The binder covers a surface of a bacterial polymerase nucleotidyl transferase domain-containing protein, where a helix presents hydrophobic side chains beside charged ones, next to an acidic strand and polar loops.

Target sequence: MGTKHQIFPTKELLDQNRSEIREICRRYAVHSLRLFGSIALGKGHRDSDIDILVRFKRPVGFFHLVRLERELSKLLGVTVDLVTEKSLSPYIRTQVMASSRVLYESA

Starting binder sequence: SEEEEEEIEEAVEEVKEPGRKFFRNKEFARKVAKKMNGLAKRYRAAKDNAEELEKVRREIKQVFRRVLDKLDQ

Here is the predicted structure of the unmutated complex.
């Protein structure tokens, strides 16, 4: 009796949920989501957070950010950690953008 | 980082917005405000310590999450 249905934080999990991720992003005025960090590099483990860089279409506060984070975590069944560009140093920001993978971009 | 410090200071005020109307228990509202003020101070003191800055931002999100969860009861 193992944990056969344990949810792993993988790129495949994100791909399997693209339609619902897109729908949530529309409701939260998301301009773009980019996967970065250990999951993007294929180095995740069972307890890894999914690190996502978010850019919004308009200025938002922390409640808005945290509501989105909670909805994405609930959808995926794993912990999502949303980060904005402002929270990254300019150098780290460049590295994250260069190595990140697009999950969503608005039209 | 001056822009980031202003964002954190705005977060201190943002977290208080629901407290006047939605929290009967003034103790909860006071504890939230105290915690946020402490986090803002830690953020300013961290300067260019990237690890501490990230930790403080995560703690700020946790405070907002707790307030949000209480509002959604």
């Amino acid at each position: 009796m193992g944990t056969k249905h344990q949810i792993f934080p993988t790129k495949e999990l994100l791909d399997q949920n693209r339609s619902e991720i897109r729908e949530i992003c529309r409701r939260y005025a998301v301009h773009s989501l980019r996967l970065f960090g250990s999951i993007a590099l294929g180095k995740g483990h069972r307890d890894s957070d999914i690190d996502i860089l978010v850019r919004f279409k308009r200025p938002v506060g922390f409640f808005h950010l945290v509501r989105l984070e909670r909805e994405l975590s609930k959808l995926l069944g794993v912990t999502v950690d949303l980060v904005t560009e402002k929270s990254l140093s300019p150098y780290i920001r460049t590295q994250v953008m260069a190595s990140s993978r697009v999950l969503y971009e608005s039209a | 980082s001056e822009e980031e410090e202003e964002e954190i200071e705005e977060a201190v005020e943002e977290v208080k917005e629901p407290g006047r109307k939605f929290f009967r228990n003034k103790e909860f509202a006071r504890k939230v405000a105290k915690k946020m003020n402490g986090l803002a101070k830690r953020y300013r003191a961290a300067k260019d310590n990237a690890e501490e800055l990230e930790k403080v931002r995560r703690e700020i999100k946790q405070v907002f999450r707790r307030v949000l969860d209480k509002l959604d009861q």

The binder is a 73-residue minibinder. Its first and third helices lie over the target's Phe62, Phe63 and Val66, with the target's Arg67, Glu69, Arg70, Asp81 and Ser87 around them. All structures and outcomes here are model predictions, untested by experiment. Each variant is made from the running best, initially the starting design, and replacements always refer to the binder.

## Variant 1: Leu68Ile

Leu68, in the third helix, rests against the target's Phe63, Val66, Arg67 and Arg70. In a word, the prediction for Leu68Ile is neutral, so the starting design stays. Isoleucine keeps all these partners except Arg70, and binder Phe64 gains contact with target Val66. The two similarly sized aliphatic side chains seem interchangeable here.

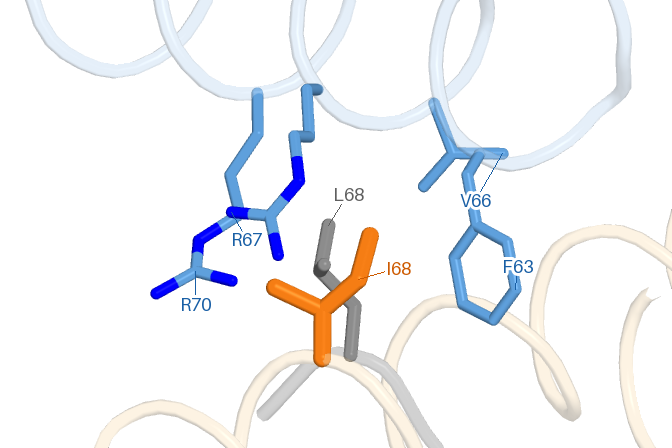
Leu68Ile beside target Phe63, Val66, Arg67 and Arg70, with the old side chain gray, the new one orange and target residues blue. Here and below, any dashes link polar atoms that lie close in one sampled model; the description keeps to bonds found in a majority of the models.

## Variant 2: Glu7Met/Glu14Thr/Asp69Leu

In the first helix, Glu7 touches target Phe62, while Glu14 lies against target Gly61, Phe62 and Phe63 and hydrogen-bonds to the backbone of both phenylalanines. Asp69, in the third, pairs with target Arg70. The predicted consequence for complex formation is a loss.

Met7 adds contact with target Gly61, but Thr14 touches only Phe63 and Leu69 has no stable partner. The lost backbone hydrogen bonds are a plausible cause, though the three replacements cannot be separated.

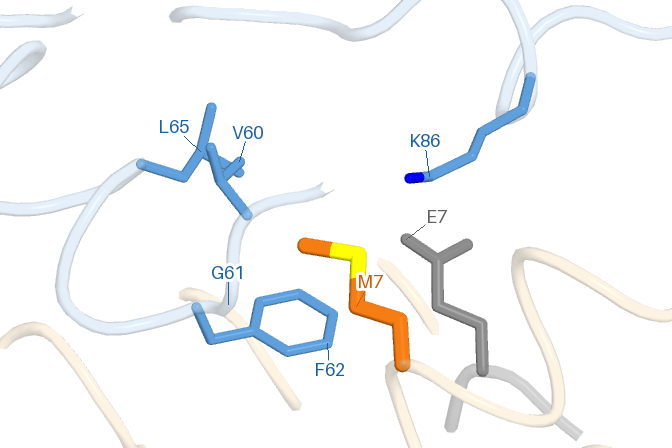
Glu7Met with target Gly61, Phe62, Leu65 and Lys86.

## Variant 3: Glu54His

Glu54, in the third helix, sits near another negative charge, the target's Asp81. Against the running best, Glu54His is predicted to bind better, and it is carried forward. Histidine only grazes Asp81, so the benefit probably comes from removing repulsion.

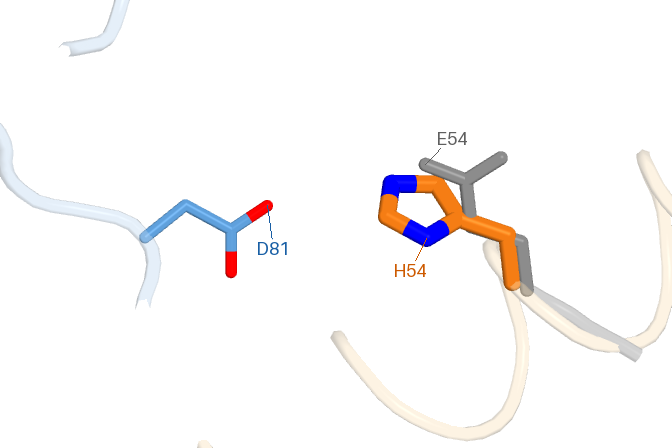
Glu54His next to target Asp81.

## Variant 4: Glu4Gln/Arg65Ser/Leu68Ile

Glu4, in the first helix, touches target Lys86. Arg65 lies against target Val66 and Arg70, bringing two positive charges together, and Leu68 covers target Phe63, Val66, Arg67 and Arg70. Here the replacements raise predicted binding, and all three enter the running best.

Gln4 hydrogen-bonds to the backbone of target Ser87, Ser65 hydrogen-bonds to Arg70, and Ile68 keeps the leucine's partners. Elsewhere, binder Glu3, Glu7 and His54 gain polar links to target Arg93, Thr84 and Asp81, respectively. Leu68Ile was neutral earlier, which points toward the other two replacements without isolating either.

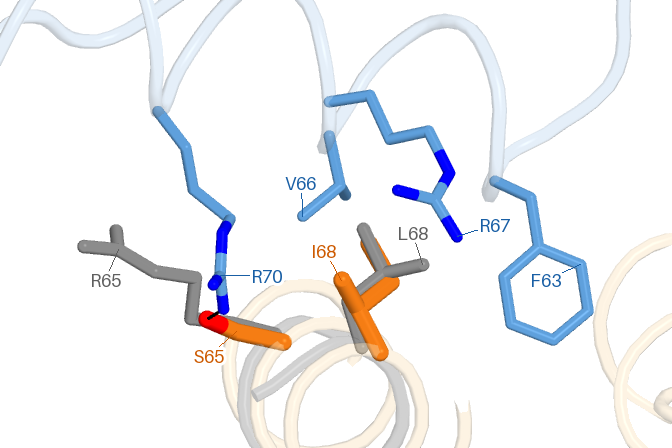
Leu68Ile and Arg65Ser with target Phe63, Val66, Arg67 and Arg70.

## Variant 5: Ala50Glu

Ala50, in the third helix, has no lasting contact with the target. In a word, Ala50Glu is computed to be neutral, and it is not kept. Glutamate hydrogen-bonds to target Ser89 and touches Ile92, but an exposed bond at the rim may be worth little more than the bonds to water it displaces.

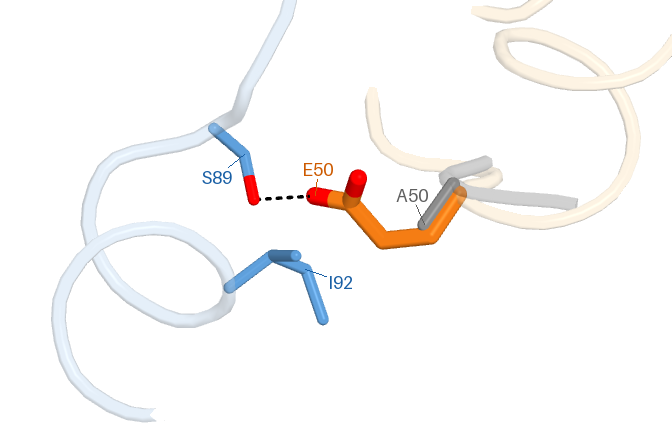
Ala50Glu with target Ser89 and Ile92.

## Variant 6: Ile68Trp

Ile68 sits among the target's Phe63, Val66, Arg67 and Arg70. For Ile68Trp, the modelled consequence is a large loss of binding. Tryptophan retains only Phe63 and Arg67, binder Phe64 leaves target Val66, and hydrogen bonds to target Leu82 and Thr84 disappear. The broad ring probably cannot settle into this site without shifting the binder.

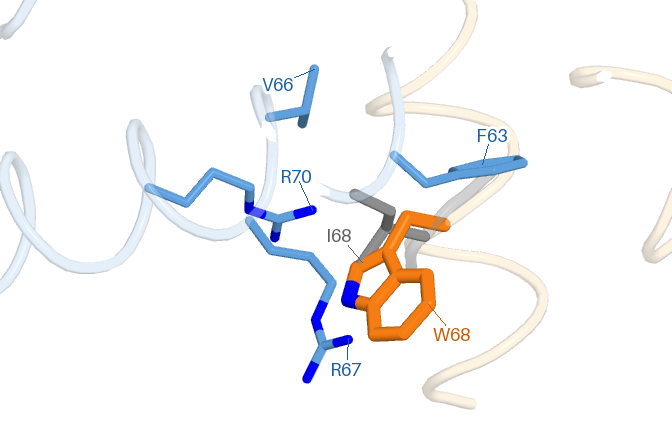
Ile68Trp among target Phe63, Val66, Arg67 and Arg70.

## Variant 7: Phe64Ala

Phe64, in the third helix, meets the target's Phe62, Phe63 and Val66. Compared with the running best, Phe64Ala has about equal predicted binding and is not adopted. Alanine touches the same residues, while binder Gln4 and Glu7 make new contacts along target Lys86 to Leu88. A small adjustment in position may compensate for the missing ring.

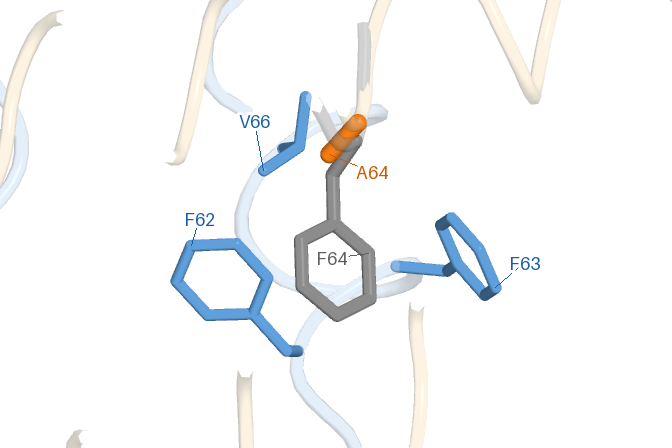
Phe64Ala facing target Phe62, Phe63 and Val66.

## Variant 8: Lys61Phe

Lys61, in the third helix, lies across target Phe62 and Val66, forms salt bridges with target Glu69 and Asp81, and hydrogen-bonds to the Leu82 backbone. Here Lys61Phe holds predicted binding roughly steady, and lysine stays.

The ring gives up the polar links but contacts target Phe62, Leu65, Val66 and Glu69, while binder Arg58 pairs with Glu69 and releases target Asp49. Hydrophobic burial appears to offset the lost charge pairing.

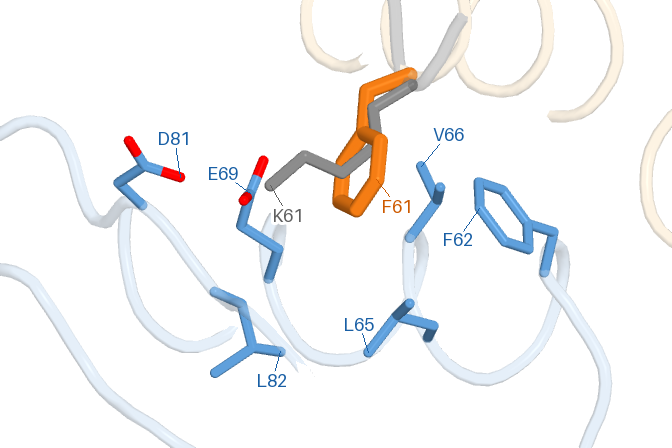
Lys61Phe with target Phe62, Leu65, Val66, Glu69, Asp81 and Leu82.

## Variant 9: Gln4Phe

Gln4 touches target Ser87 and hydrogen-bonds to its backbone. The one-word prediction for Gln4Phe is worse. Phenylalanine still touches Ser87 but cannot make the hydrogen bond, suggesting that this loop favors an amide over a nonpolar ring.

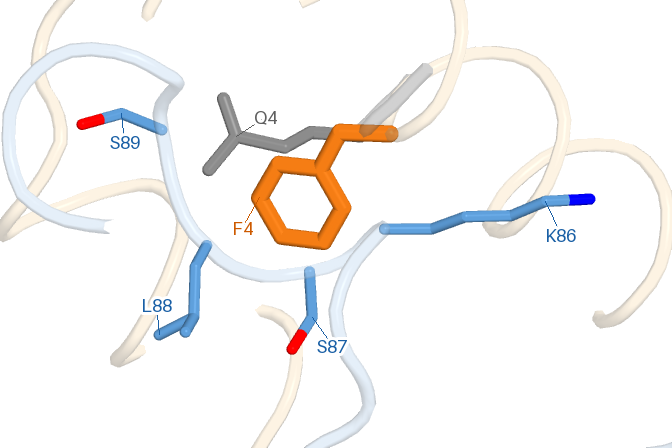
Gln4Phe beside target Lys86, Ser87, Leu88 and Ser89.

## Variant 10: Ile68Lys

Ile68 contacts target Phe63 and Val66 as well as Arg67 and Arg70. The computed effect of Ile68Lys on complex formation is a large loss. Lysine rests only against Arg67 and puts its positive charge near Arg70. Repulsion and the loss of hydrophobic cover likely act together.

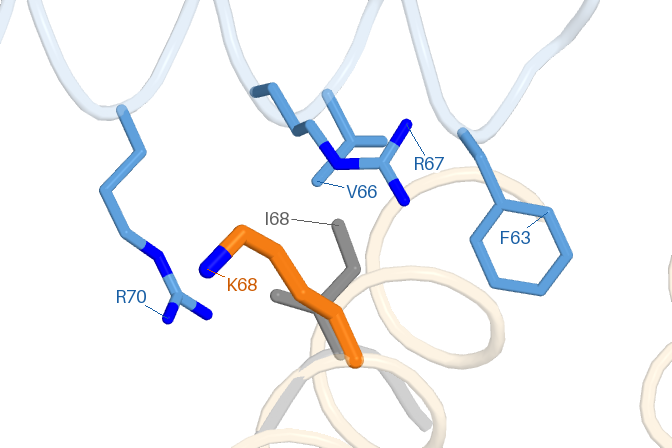
Ile68Lys with target Phe63, Val66, Arg67 and Arg70.

## Variant 11: Ile68Tyr

The same isoleucine, between the target's Phe63, Val66 and two arginines, now becomes tyrosine. Against the running best, Ile68Tyr is predicted to bind worse. The ring lies against Arg67 and Arg70 but misses Phe63 and Val66, and binder Asp72 loses its salt bridge to Arg67. Like tryptophan and lysine, tyrosine fails to reach Val66, which seems to call for a compact aliphatic partner.

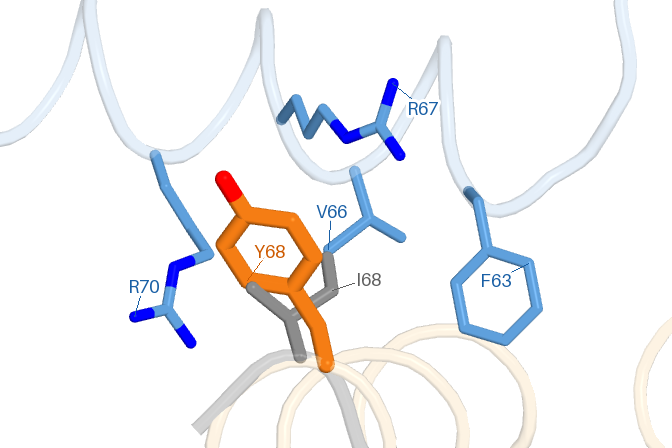
Ile68Tyr near target Phe63, Val66, Arg67 and Arg70.

## Variant 12: Glu14Asp

Glu14 lies against target Gly61 and hydrogen-bonds to the backbone of Phe62 and Phe63, where the target helix begins. Here Glu14Asp lowers predicted binding. Aspartate has the same charge but is one carbon shorter, and it only brushes these residues. Reach evidently matters: glutamate can cap the free backbone NH groups at the helix end, which neither aspartate nor the earlier threonine does.

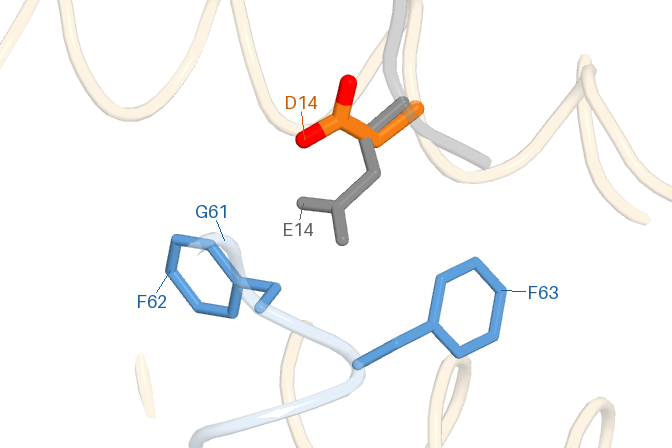
Glu14Asp at target Gly61, Phe62 and Phe63.

## Variant 13: Phe64Ile

Phe64 rests on target Phe62, Phe63 and Val66. Summed up in a word, Phe64Ile is modelled as worse. Isoleucine keeps all these partners, while binder Val15 gains contact with target Phe63 and Pro18 loses it. The contacts do not explain why alanine is tolerated and isoleucine is not, though branching close to the backbone may fit awkwardly here.

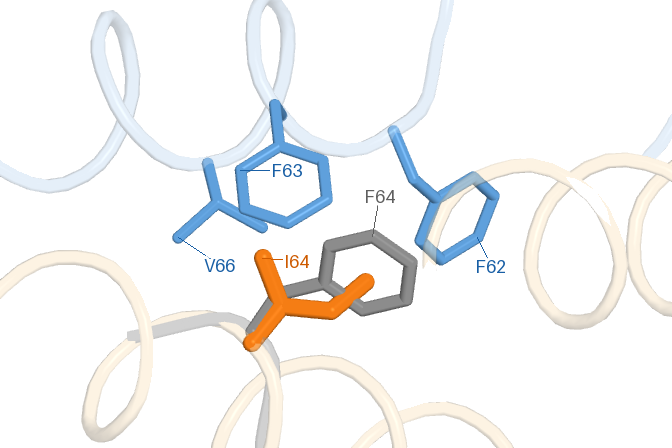
Phe64Ile against target Phe62, Phe63 and Val66.

## Variant 14: Lys35Glu/Ile60Met/Val67Ile

Lys35, in the second helix, makes no persistent target contact. In the third, Ile60 touches target Phe62 and Val67 touches target Phe63. The predicted consequence for the complex is little difference, and the set is dropped.

Glu35 also lacks a partner, Met60 only skims Phe62, and Ile67 stays on Phe63. The edge of the hydrophobic patch may tolerate such swaps, or their effects may cancel.

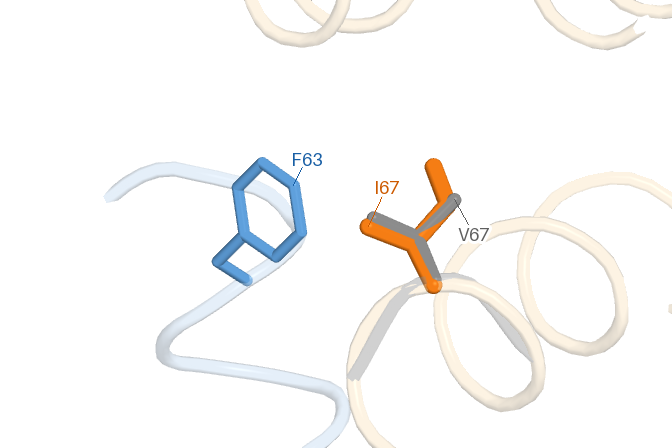
Val67Ile beside target Phe63.

## Variant 15: Arg58Lys/Ile68Phe/Asp69Ile

Arg58, in the third helix, forms salt bridges with target Asp49 and Asp81. Ile68 covers target Phe63, Val66, Arg67 and Arg70, and Asp69 pairs with Arg70. This variant's computed binding is far worse than that of the running best.

Lys58 keeps only Asp49, Phe68 misses Val66, and Ile69 touches Arg70 without a salt bridge. Binder Gln4 also loses its hold on target Ser87. The result agrees with the other aromatics at position 68, but no single replacement can be blamed.

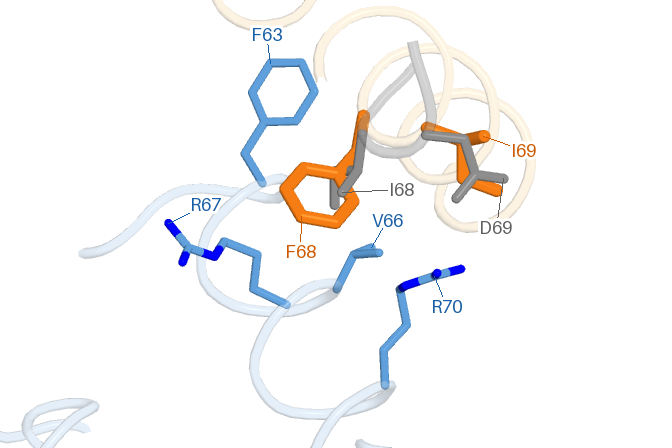
Ile68Phe and Asp69Ile with target Phe63, Val66, Arg67 and Arg70.

## Variant 16: Asp69Gln

Asp69 forms a salt bridge with target Arg70. Here Asp69Gln leaves predicted binding about level, and aspartate is retained. Glutamine finds no stable partner, so the salt bridge probably contributes little, as is common for solvent-exposed pairs.

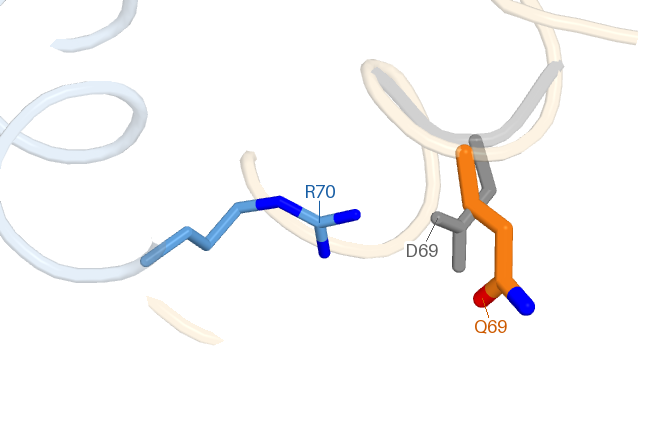
Asp69Gln near target Arg70.

## Variant 17: Lys61Arg

Lys61 touches target Phe62 and Val66, pairs with Glu69 and Asp81, and bonds to the Leu82 backbone. In a word, Lys61Arg is predicted to be worse.

Arginine keeps both salt bridges but loses Phe62 and the backbone bond, and binder Gln4 and Glu7 lose their hydrogen bonds to target Ser87 and Thr84. Since phenylalanine kept Phe62 and was tolerated, fit seems to matter more than charge at this position.

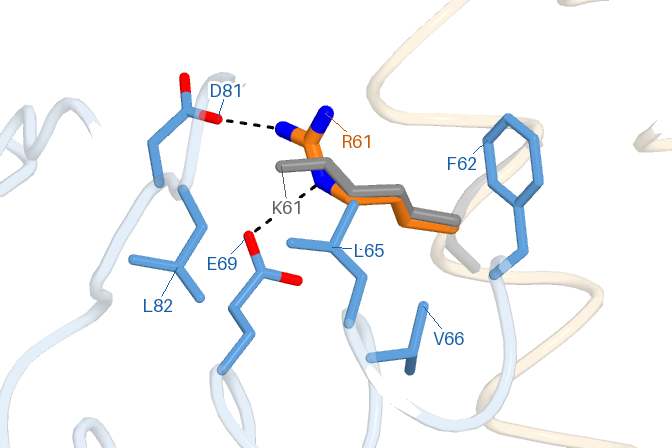
Lys61Arg with target Phe62, Leu65, Val66, Glu69, Asp81 and Leu82.

## Variant 18: Pro18Val

Pro18, in the first helix, touches target Phe63. For Pro18Val, the modelled consequence for complex formation is a gain, and the replacement is kept. Valine stays on Phe63 and binder Val15 joins it, although binder Arg58 loses its salt bridge to target Asp81. Replacing proline restores a backbone NH and may let the helix settle more closely around the ring.

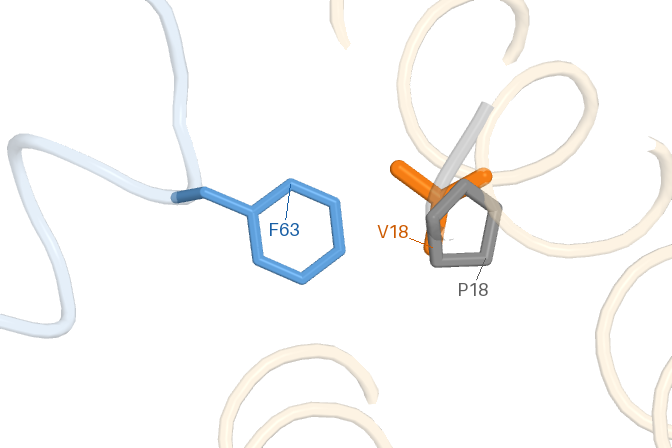
Pro18Val against target Phe63.

## The final design

The best design carries Glu4Gln/Pro18Val/Glu54His/Arg65Ser/Leu68Ile. It is predicted to bind far better than the start, with a confidently modelled interface.

Final binder sequence: SEEQEEEIEEAVEEVKEVGRKFFRNKEFARKVAKKMNGLAKRYRAAKDNAEELHKVRREIKQVFSRVIDKLDQ

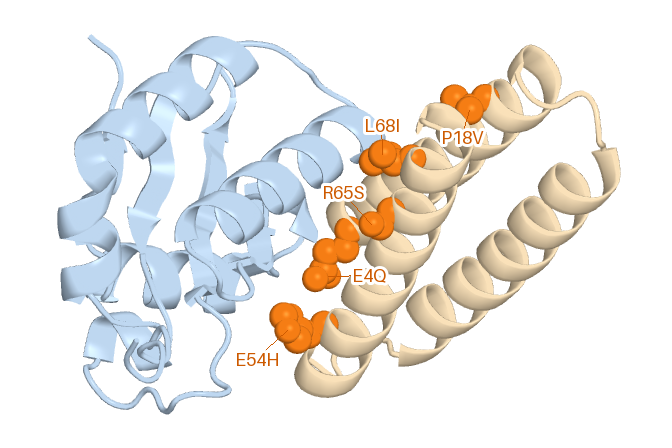
The whole final complex, with the target pale blue, the binder pale orange and the side chains that differ from the start as orange spheres.

## What this target wants

The predictions favor close hydrophobic cover of the target's Phe62, Phe63 and Val66. Binder position 68 does best with leucine or isoleucine, and aromatics and lysine should be avoided there. Position 18 prefers valine to proline. Position 64 accepts phenylalanine or alanine but disfavors isoleucine, while position 61 accepts lysine or phenylalanine but disfavors arginine.

Among the polar contacts, the predictions favor those made to the target's backbone by binder Glu14, at Phe62 and Phe63, and by Gln4, at Ser87. Shortening the first or making the second aromatic weakens predicted binding.

Around the rim, the predictions favor avoiding like charges, with histidine at binder position 54 near target Asp81 and, less certainly, serine at 65 near target Arg70. Adding a peripheral hydrogen bond at position 50 or removing the salt bridge at 69 makes little predicted difference.